The starting design was a 112-residue nanobody modelled against a DUF3067 family protein from Trebouxiophyceae algae. It sat with CDR3 along a target strand, while CDR1 and CDR2 faced a neighbouring helix. Nothing was tested at the bench: the structures and all changes in binding were computed.

Target sequence: MEKARLRLSRTFETPSISGQELRDLIVEKWGRSYDTRLHKRGQRMYLQIMWKFLEQRSFHLNENEYQAQLDAVAEYLTLWRVGPTVRAAIRSAPPRGPGYTGGGGARAVSIPLDVQVDGARSGEWDSF

Starting nanobody: EVQLVESGGGLVQAGGSLRLSCVASGITIKLHFMAWYRQPPGNERDWVATIVDDTIKYADSVKGRFTVSRDNAKNTLYLQMNSLEPEDTATYYCWDYTFDIWGQGTLVTVSS

A model of the two together, with the target as the first chain:
């Protein structure tokens, strides 16, 4: 009686994403080093790509501070194993990036992240 | 839940000192871009200080009197406030730039 089951699902994309890769994706897609933040709304986490950018005169961070922020964001994206989600979302996003809307407002590009608060380590990070 | 909780505020006479704490839970703040802001009564929030990595910057109004530090073992950001003046009276807020999260604030009142 043989019960061998050898088929495994495969992923071909790296789960990790560095701050430099995140920056490169943003610049390649939208042409500017846009600021980023992580945003929790309810039980859902978002990566937000903000309308302010490094090359803007009024931007409040220098290059090193900007890179440190991207590195911090990328560490969480890697921990949550959403690197592939972020790559796909940026590459498939519309060519118009964050910025002013035609109505005088401003908005971020918001990428919903499928974060379950790491089920494998849930004891410490799921508690509220 | 990701939270920042400020404490250490209170009433102090001019020339006195206070140390504010901002304890983070649900996140590790070691590498985060963080800041202290304050809101004087009836006014808008004013920037006080920023820390990212090892770099700390201060508003001109507090340089030499205030010191920011971070204790990674306690996951806590501090604001040491010395030589307090009545103009320092405000609610002080901790802000985590990386997660765009504010604490609830702690009130500091400096009497003359």
């Amino acid at each position: 009686m043989e019960k061998a089951r050898l088929r495994l699902s495969r992923t071909f994309e790296t789960p990790s994403i560095s701050g430099q890769e995140l920056r490169d994706l943003i610049v390649e897609k939208w042409g500017r080093s846009y600021d980023t933040r992580l945003h929790k709304r309810g039980q859902r986490m978002y990566l937000q790509i903000m309308w302010k950018f490094l090359e803007q005169r009024s931007f409040h961070l220098n290059e090193n501070e900007y890179q440190a922020q991207l590195d911090a964001v990328a560490e969480y994206l890697t921990l949550w194993r959403v690197g592939p989600t972020v790559r796909a979302a940026i590459r498939s996003a519309p060519p118009r990036g964050p910025g002013y809307t035609g109505g005088g407002g401003a908005r971020a590009v918001s990428i919903p992240l499928d974060v379950q608060v790491d089920g494998a380590r849930s004891g410490e990070w799921d508690s509220f | 839940e990701v939270q920042l909780v400020e404490s250490g505020g209170g009433l102090v006479q001019a020339g006195g000192s206070l140390r504010l704490s901002c304890v983070a839970s649900g996140i590790t703040i070691k590498l985060h871009f963080m800041a202290w802001y304050r809101q004087p009564p009836g006014n808008e929030r004013d920037w006080v200080a920023t820390i990212v990595d090892d770099t700390i910057k201060y508003a001109d109004s507090v340089k030499g009197r205030f010191t920011v530090s971070r204790d990674n073992a306690k996951n806590t950001l501090y604001l040491q406030m010395n030589s307090l003046e009545p103009e320092d009276t405000a609610t002080y807020y901790c802000w985590d730039y990386t997660f765009d999260i504010w604490g609830q604030g702690t009130l500091v009142t400096v009497s003359s």

Residues are numbered sequentially along each chain, not by an antibody scheme. In CDR3, Tyr97 lay against the target's loop residues Asp35, His60 and Leu61, Thr98 paired backbone to backbone with the target's Leu38, Phe99 covered a hydrophobic patch, and Asp100 formed a salt bridge with the target's Arg37. The binder's Thr28 and His32 hydrogen-bonded to Tyr76 on the helix, and its Glu1 and Lys57 made salt bridges to the target's Lys40 and Glu65, respectively. This design served as the initial lead.

The first mutant was Thr98→Gln + Phe99→Asn. Thr98 had also hydrogen-bonded to the target's Gln69, and Phe99 had rested on its Leu38, Met45, Tyr76 and Trp80. The binder bearing this pair was predicted to underperform the current lead by a wide margin, and could not be placed reliably. A small amide is a poor cover for so greasy a patch, though either replacement could have been responsible.

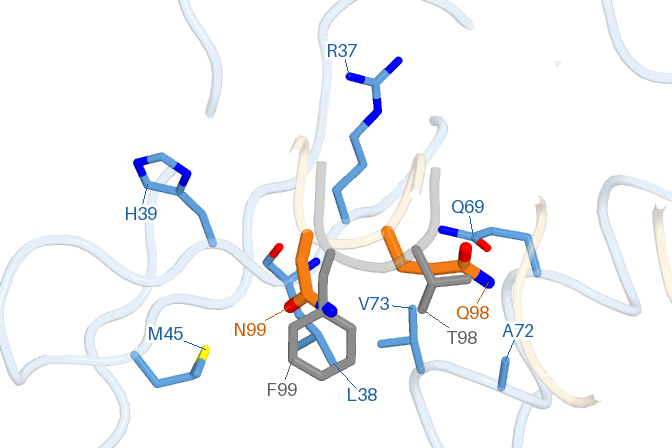
Thr98→Gln + Phe99→Asn overlaid on the earlier pose near the target's Leu38, Met45 and Gln69, with old side chains gray, new ones orange and target residues blue. Each close-up shows one of several predicted models, with close polar atoms joined by dashes; the discussion ignores those that don't recur across predictions.

Tyr97→Gln replaced a ring that had hydrogen-bonded to the target's Asp35 and His60 and also lain against its Arg37, Leu61 and Gln69. The prediction was a large regression from the current lead. No dependable pose emerged, perhaps because glutamine was too short to span the site.

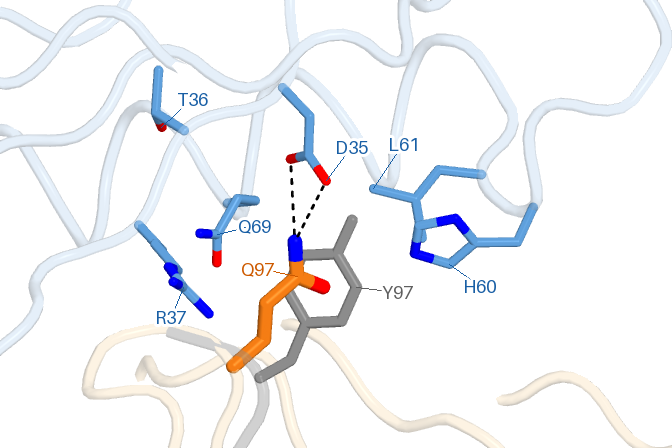
Tyr97→Gln beside the target's Asp35, Arg37, His60, Leu61 and Gln69.

Asp53→Asn + Thr98→Ile combined a CDR2 position that had no stable contact with the threonine that bonded to the target's Leu38 and Gln69. The computed effect on binding was an improvement, and this became the current lead. Ile98 kept the backbone pairing and packed against the target's Leu38 and Val73, while Asn53 only grazed its Ala68. The binder's His32 moved onto the helix at Ala72 and its Phe33 gained the target's Gln69, but Thr28 and His32 let go of the target's Tyr76. Isoleucine keeps threonine's strand-friendly branching and adds nonpolar surface, a plausible explanation, although the replacements were not separated.

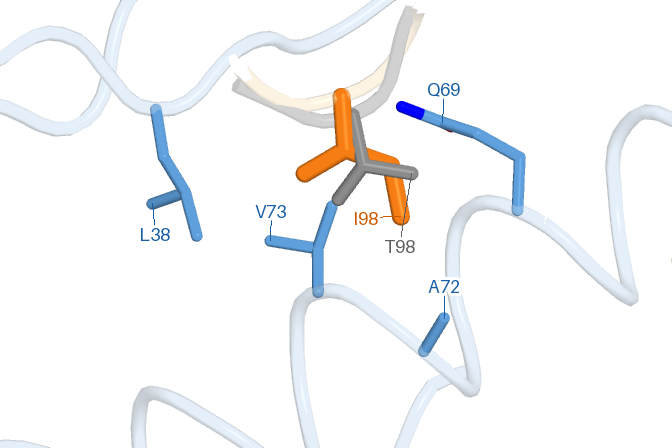
Thr98→Ile among the target's Leu38, Gln69, Ala72 and Val73.

Tyr97→Glu + Ile98→Gln altered both the ring at the target's Asp35 and His60 and the new packing on its Leu38 and Val73. This was predicted to weaken binding sharply, leaving no credible pose. Glutamate would bring a negative charge towards the target's Asp35, and glutamine a polar group onto nonpolar surface; both may have hurt.

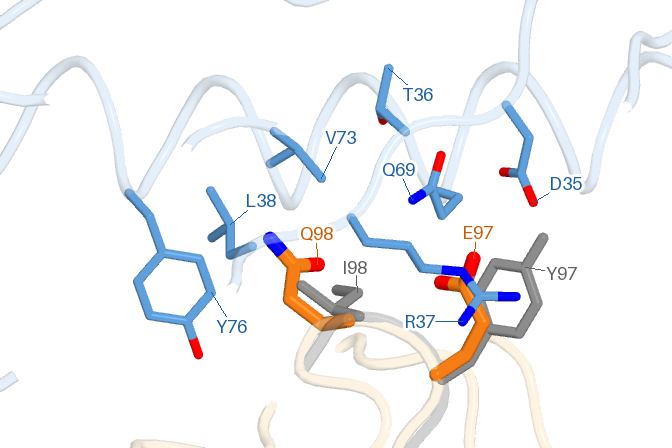
Tyr97→Glu + Ile98→Gln overlaid on the earlier pose near the target's Asp35, Arg37, Leu38 and Val73.

In Phe99→Tyr + Asp100→Asn, the old ring had touched the target's Leu38, Met45 and Tyr76, and the aspartate had paired with its Arg37. Predicted binding showed a large decrease, with the binder's position unresolved. Chemically modest as they were, these replacements would put a hydroxyl in the hydrophobic patch and remove the charge needed for a salt bridge.

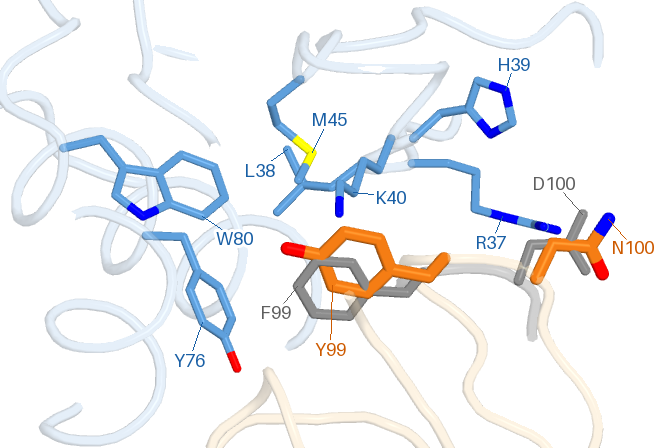
Phe99→Tyr + Asp100→Asn overlaid on the earlier pose near the target's Arg37, Leu38, Met45, Tyr76 and Trp80.

Ile29→Phe + Phe33→Tyr lay in CDR1, where Ile29 had brushed the target's Tyr76 and Phe33 had packed on its Leu61 and Gln69. The mutant was predicted to fall far short of the current lead. Both side chains grew, so crowding was possible, but without a trustworthy pose the cause stayed open.

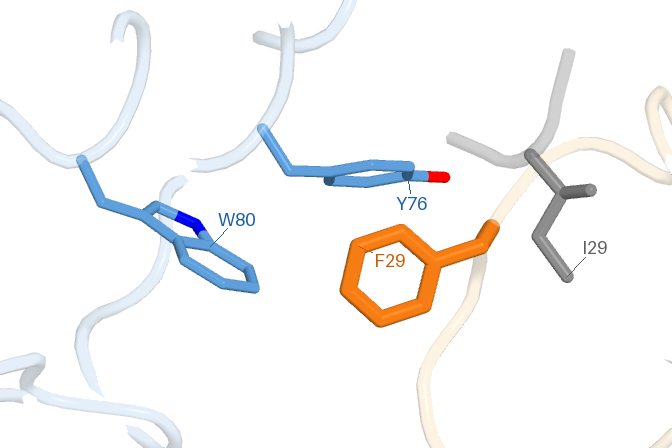
Ile29→Phe near the target's Tyr76 and Trp80.

Val52→Tyr + Tyr97→Arg replaced a valine that only skimmed the target's Glu65 and Ala68, along with the ring at its Asp35 and His60. The model scored an improvement, and both replacements were carried forward. Tyr52 now packed on those helix residues. Arg97 formed a salt bridge with the target's Asp35, hydrogen-bonded to its His60 and Gln69, and lay along its Leu61. The binder's Thr28 and His32 also recovered their bonds to the target's Tyr76. Arginine probably suited the site by offering both reach and a complementary charge, though the larger ring at 52 may have shared the credit.

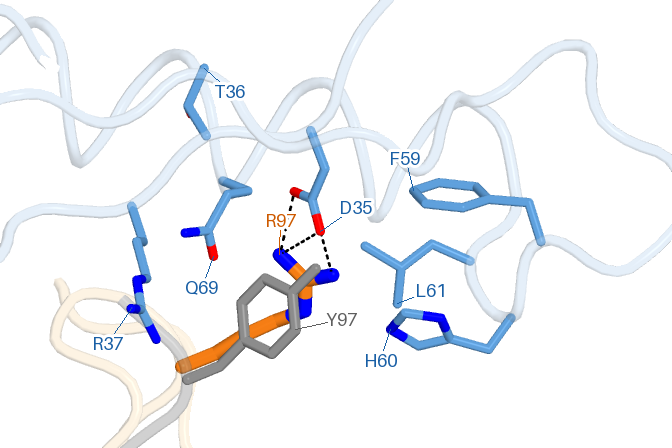
Tyr97→Arg beside the target's Asp35, His60, Leu61 and Gln69.

Thr55→Ser + Arg97→Phe changed a threonine with no lasting contact and the arginine anchored at the target's Asp35, His60 and Gln69. The predicted effect was a large reduction in binding. The pose shifted, Ser55 remained unengaged, and Phe97 only grazed the target's Arg37, His60 and Gln69. Bulk without a polar tip seemed insufficient here.

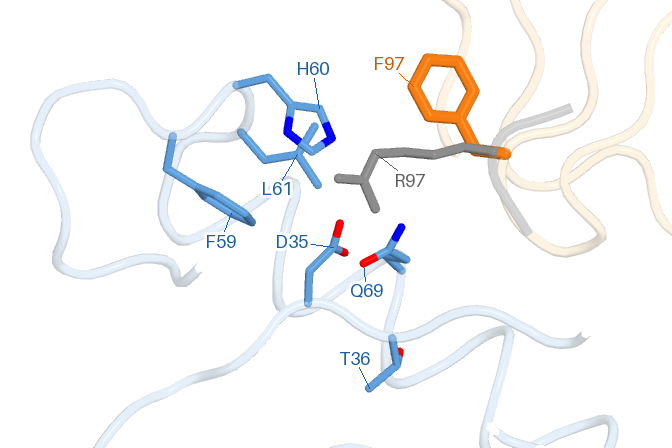
Arg97→Phe near the target's Asp35, His60, Leu61 and Gln69.

Arg97→Tyr + Ile98→Thr restored the original CDR3, giving up the salt bridge to the target's Asp35 and packing on its Leu38, Ala72 and Tyr76. The reversion was predicted to weaken binding greatly. Tyr97 resumed its former contacts, and Thr98 again bonded to the target's Leu38 and Gln69. Since Tyr52 and Asn53 were still present, this suggested that the CDR3 replacements, taken together, carried much of the earlier gain.

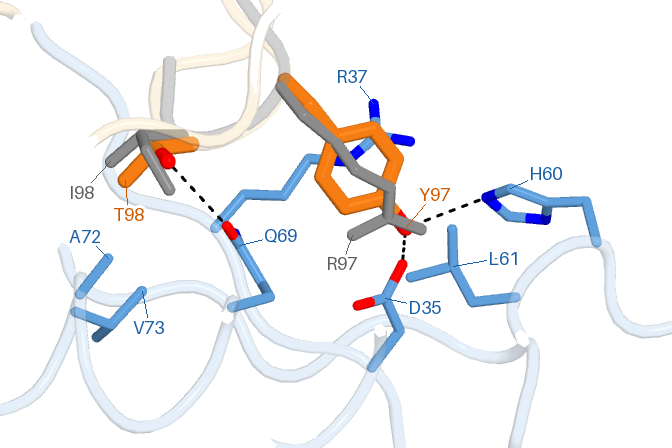
Arg97→Tyr + Ile98→Thr among the target's Asp35, His60, Gln69 and Ala72.

For Thr28→Ser + Lys30→Trp, the threonine's backbone had bonded to the target's Tyr76 and the lysine had touched its terminal Phe128. Predicted binding was essentially unchanged, so the current lead stayed. Ser28 kept the bond, as expected of a main-chain interaction, while Trp30 found no steady partner and Ile98 lost its packing on the target's Leu38.

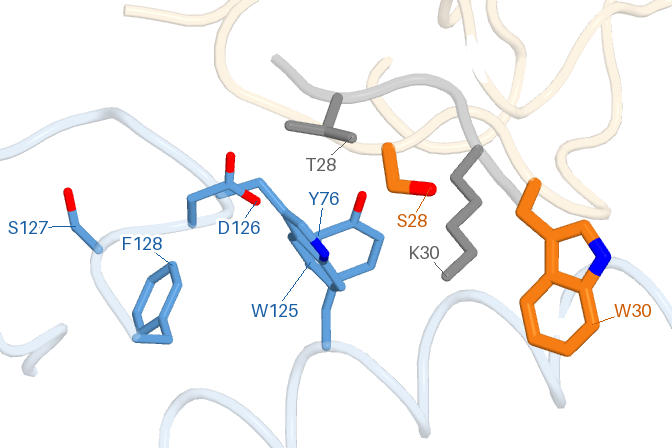
Thr28→Ser + Lys30→Trp near the target's Tyr76, Trp125 and Phe128.

Asn53→Gly removed a side chain that had just reached the target's Ala68. The mutant was predicted to perform like the current lead and was not kept. Gly53 made no consistent contact. The asparagine thus appeared dispensable, which pointed towards Ile98 as the more useful member of their earlier pair.

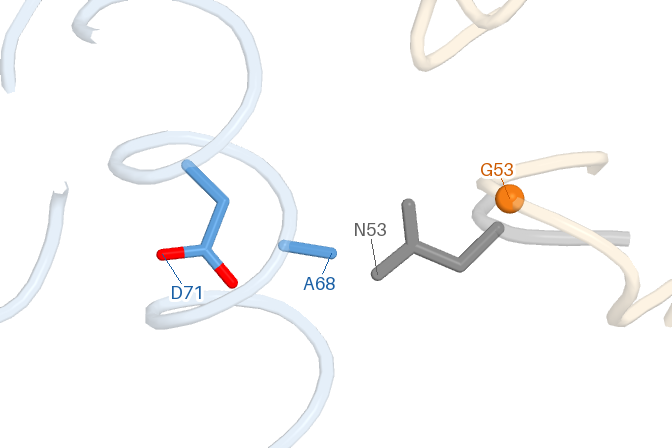
Asn53→Gly near the target's Ala68 and Asp71.

Arg97→Thr tested, on its own, the residue linking the target's Asp35, His60, Leu61 and Gln69. The computed result was a large regression. Thr97 retained only a hydrogen bond to the target's Gln69, apparently being too short to reach the loops. Here the loss could be assigned to position 97 alone.

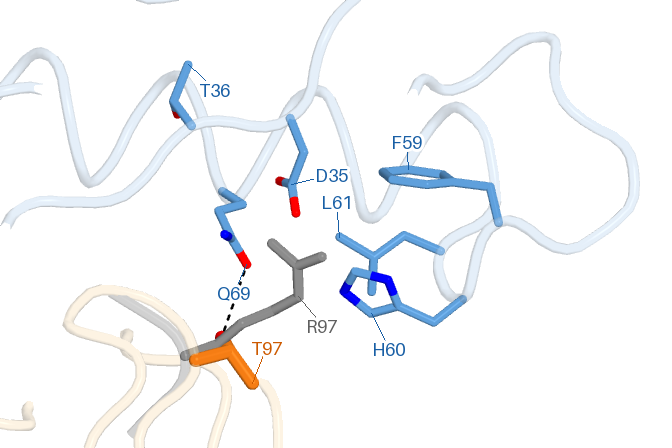
Arg97→Thr near the target's Asp35, His60, Leu61 and Gln69.

Ile29→Pro changed a CDR1 residue that by now had no regular contact with the target. The effect on predicted binding was a large improvement, making this the current lead. Pro29 itself scarcely touched the target's Tyr76, but the binder's Ile27, Thr28 and Glu1 gained packing on the target's Trp80, Leu79 and Lys40, respectively. His32 lost its hydrogen bond to the target's Tyr76, and Phe33 left the target's Leu61. Proline restricts the backbone, and may have held CDR1 in a shape that presented its neighbours better to the helix.

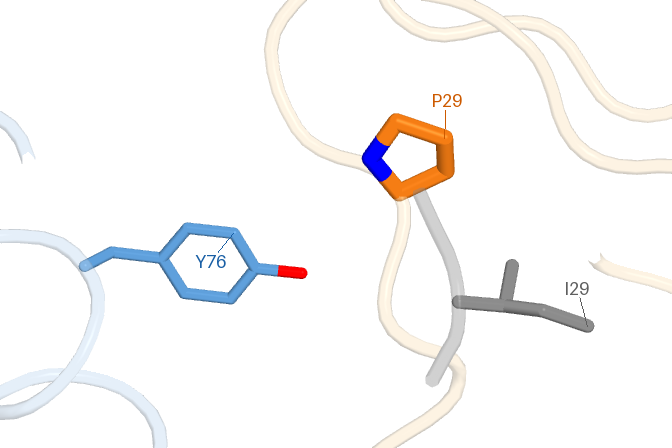
Ile29→Pro beside the target's Tyr76.

Phe33→Leu + Tyr52→Met exchanged rings that had packed on the target helix, the former at Glu65 and Gln69 and the latter at Glu65 and Ala68. This was predicted to weaken binding, plainly though not drastically. Leu33 touched the target's Ala68 and Gln69, Met52 kept only its Glu65, and the binder's His32 came off the target's Tyr76. Flat rings may cover this helix face better than aliphatic chains.

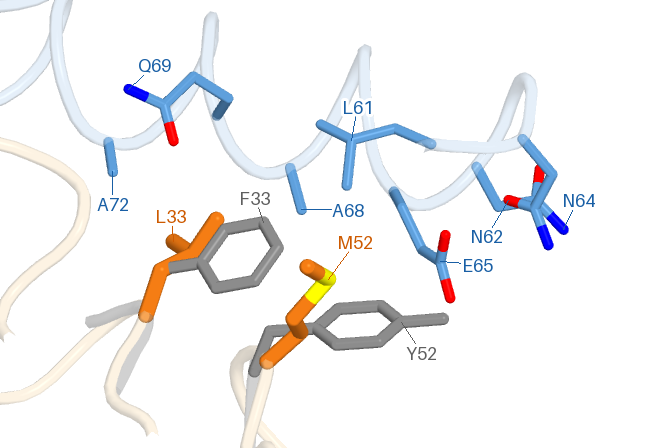
Phe33→Leu + Tyr52→Met against the target's Glu65, Ala68 and Gln69.

Tyr52→Phe + Asp100→Ser took the hydroxyl from the ring on the target's Glu65 and Ala68, and the charge from the partner of its Arg37. Computed binding decreased steeply. Phe52 packed on the target's Leu61 and Glu65, while Ser100 made only glancing contact with its Arg37. The missing salt bridge was a likely cause, but neither replacement was tried alone.

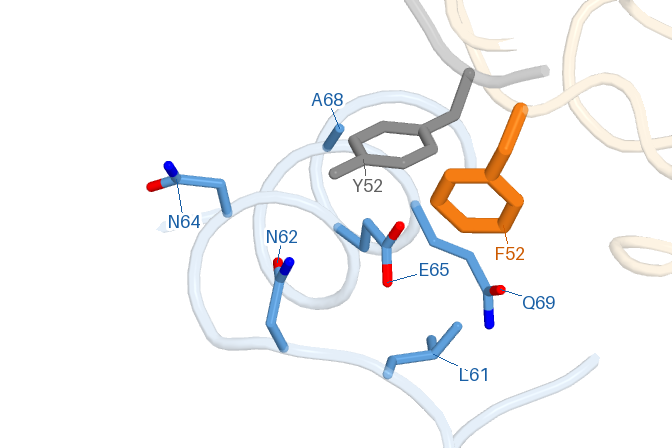
Tyr52→Phe near the target's Leu61, Glu65 and Ala68.

Tyr52→Phe + Ile98→Trp paired that same change at the target's Glu65 and Ala68 with replacement of the isoleucine fitted among its Leu38, Gln69, Ala72 and Tyr76. The binder was predicted to underperform the current lead badly and found no convincing pose. As Phe52 had been compatible with a pose before, tryptophan was probably too large for the space between strand and helix.

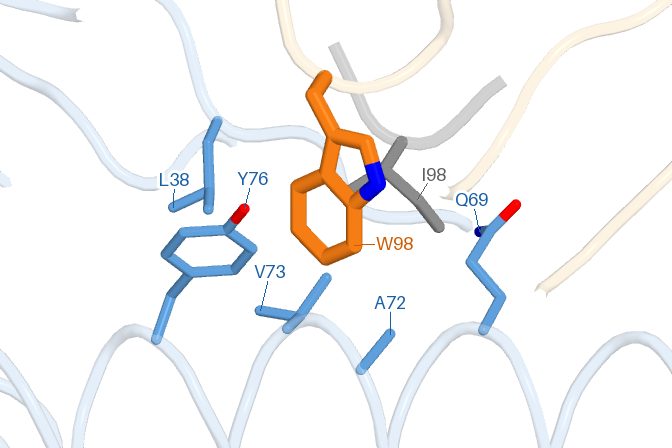
Ile98→Trp among the target's Leu38, Gln69, Ala72, Val73 and Tyr76.

Arg97→Ser + Ile98→Leu altered the anchor at the target's Asp35 and the residue packed between its Leu38 and the helix. The prediction was a large regression. Ser97 bonded only to the target's Gln69, much as threonine had. Leu98 kept the backbone pairing and touched the target's Ala72 and Tyr76, but no longer packed on its Leu38 or Gln69, and some CDR1 contacts also went. Shortening residue 97 could have explained the loss, so leucine's share remained uncertain.

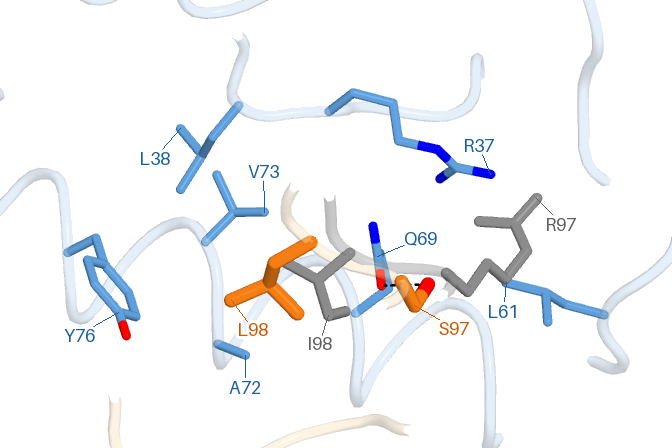
Arg97→Ser + Ile98→Leu among the target's Leu38, Leu61, Gln69, Ala72 and Tyr76.

The best design overall carried Ile29→Pro + Val52→Tyr + Asp53→Asn + Tyr97→Arg + Thr98→Ile. It had a confidently modelled interface and was predicted to bind far better than the start.

Final nanobody: EVQLVESGGGLVQAGGSLRLSCVASGITPKLHFMAWYRQPPGNERDWVATIYNDTIKYADSVKGRFTVSRDNAKNTLYLQMNSLEPEDTATYYCWDRIFDIWGQGTLVTVSS

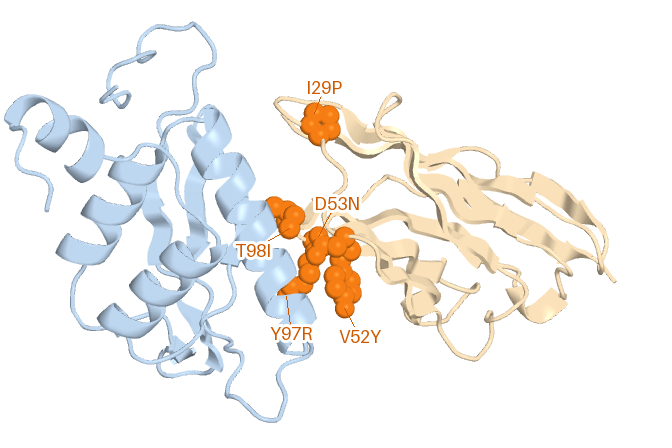
The final complex, with the target pale blue, the binder pale orange and side chains differing from the start shown as orange spheres.

The predictions favored an interface centred on binder positions 97 to 100. Position 97 did best with a long, positive side chain reaching the target's Asp35 and His60; tyrosine was workable, but shorter polar residues, glutamate and phenylalanine appeared only in much poorer mutants. Position 98 suited a moderately sized, branched hydrophobe with its backbone paired to the target's Leu38, rather than glutamine or tryptophan. Phenylalanine at 99, on the target's Leu38, Met45, Tyr76 and Trp80, and aspartate at 100, facing its Arg37, were best left alone, though that evidence came from paired replacements.

Along the target helix, the predictions favored proline at binder position 29 and, less certainly, Phe33 and Tyr52, while positions 28, 30 and 53 tolerated the changes tried. The main things to avoid were breaking the CDR3 salt bridges, putting polar groups on the hydrophobic patch, and overfilling the gap between strand and helix.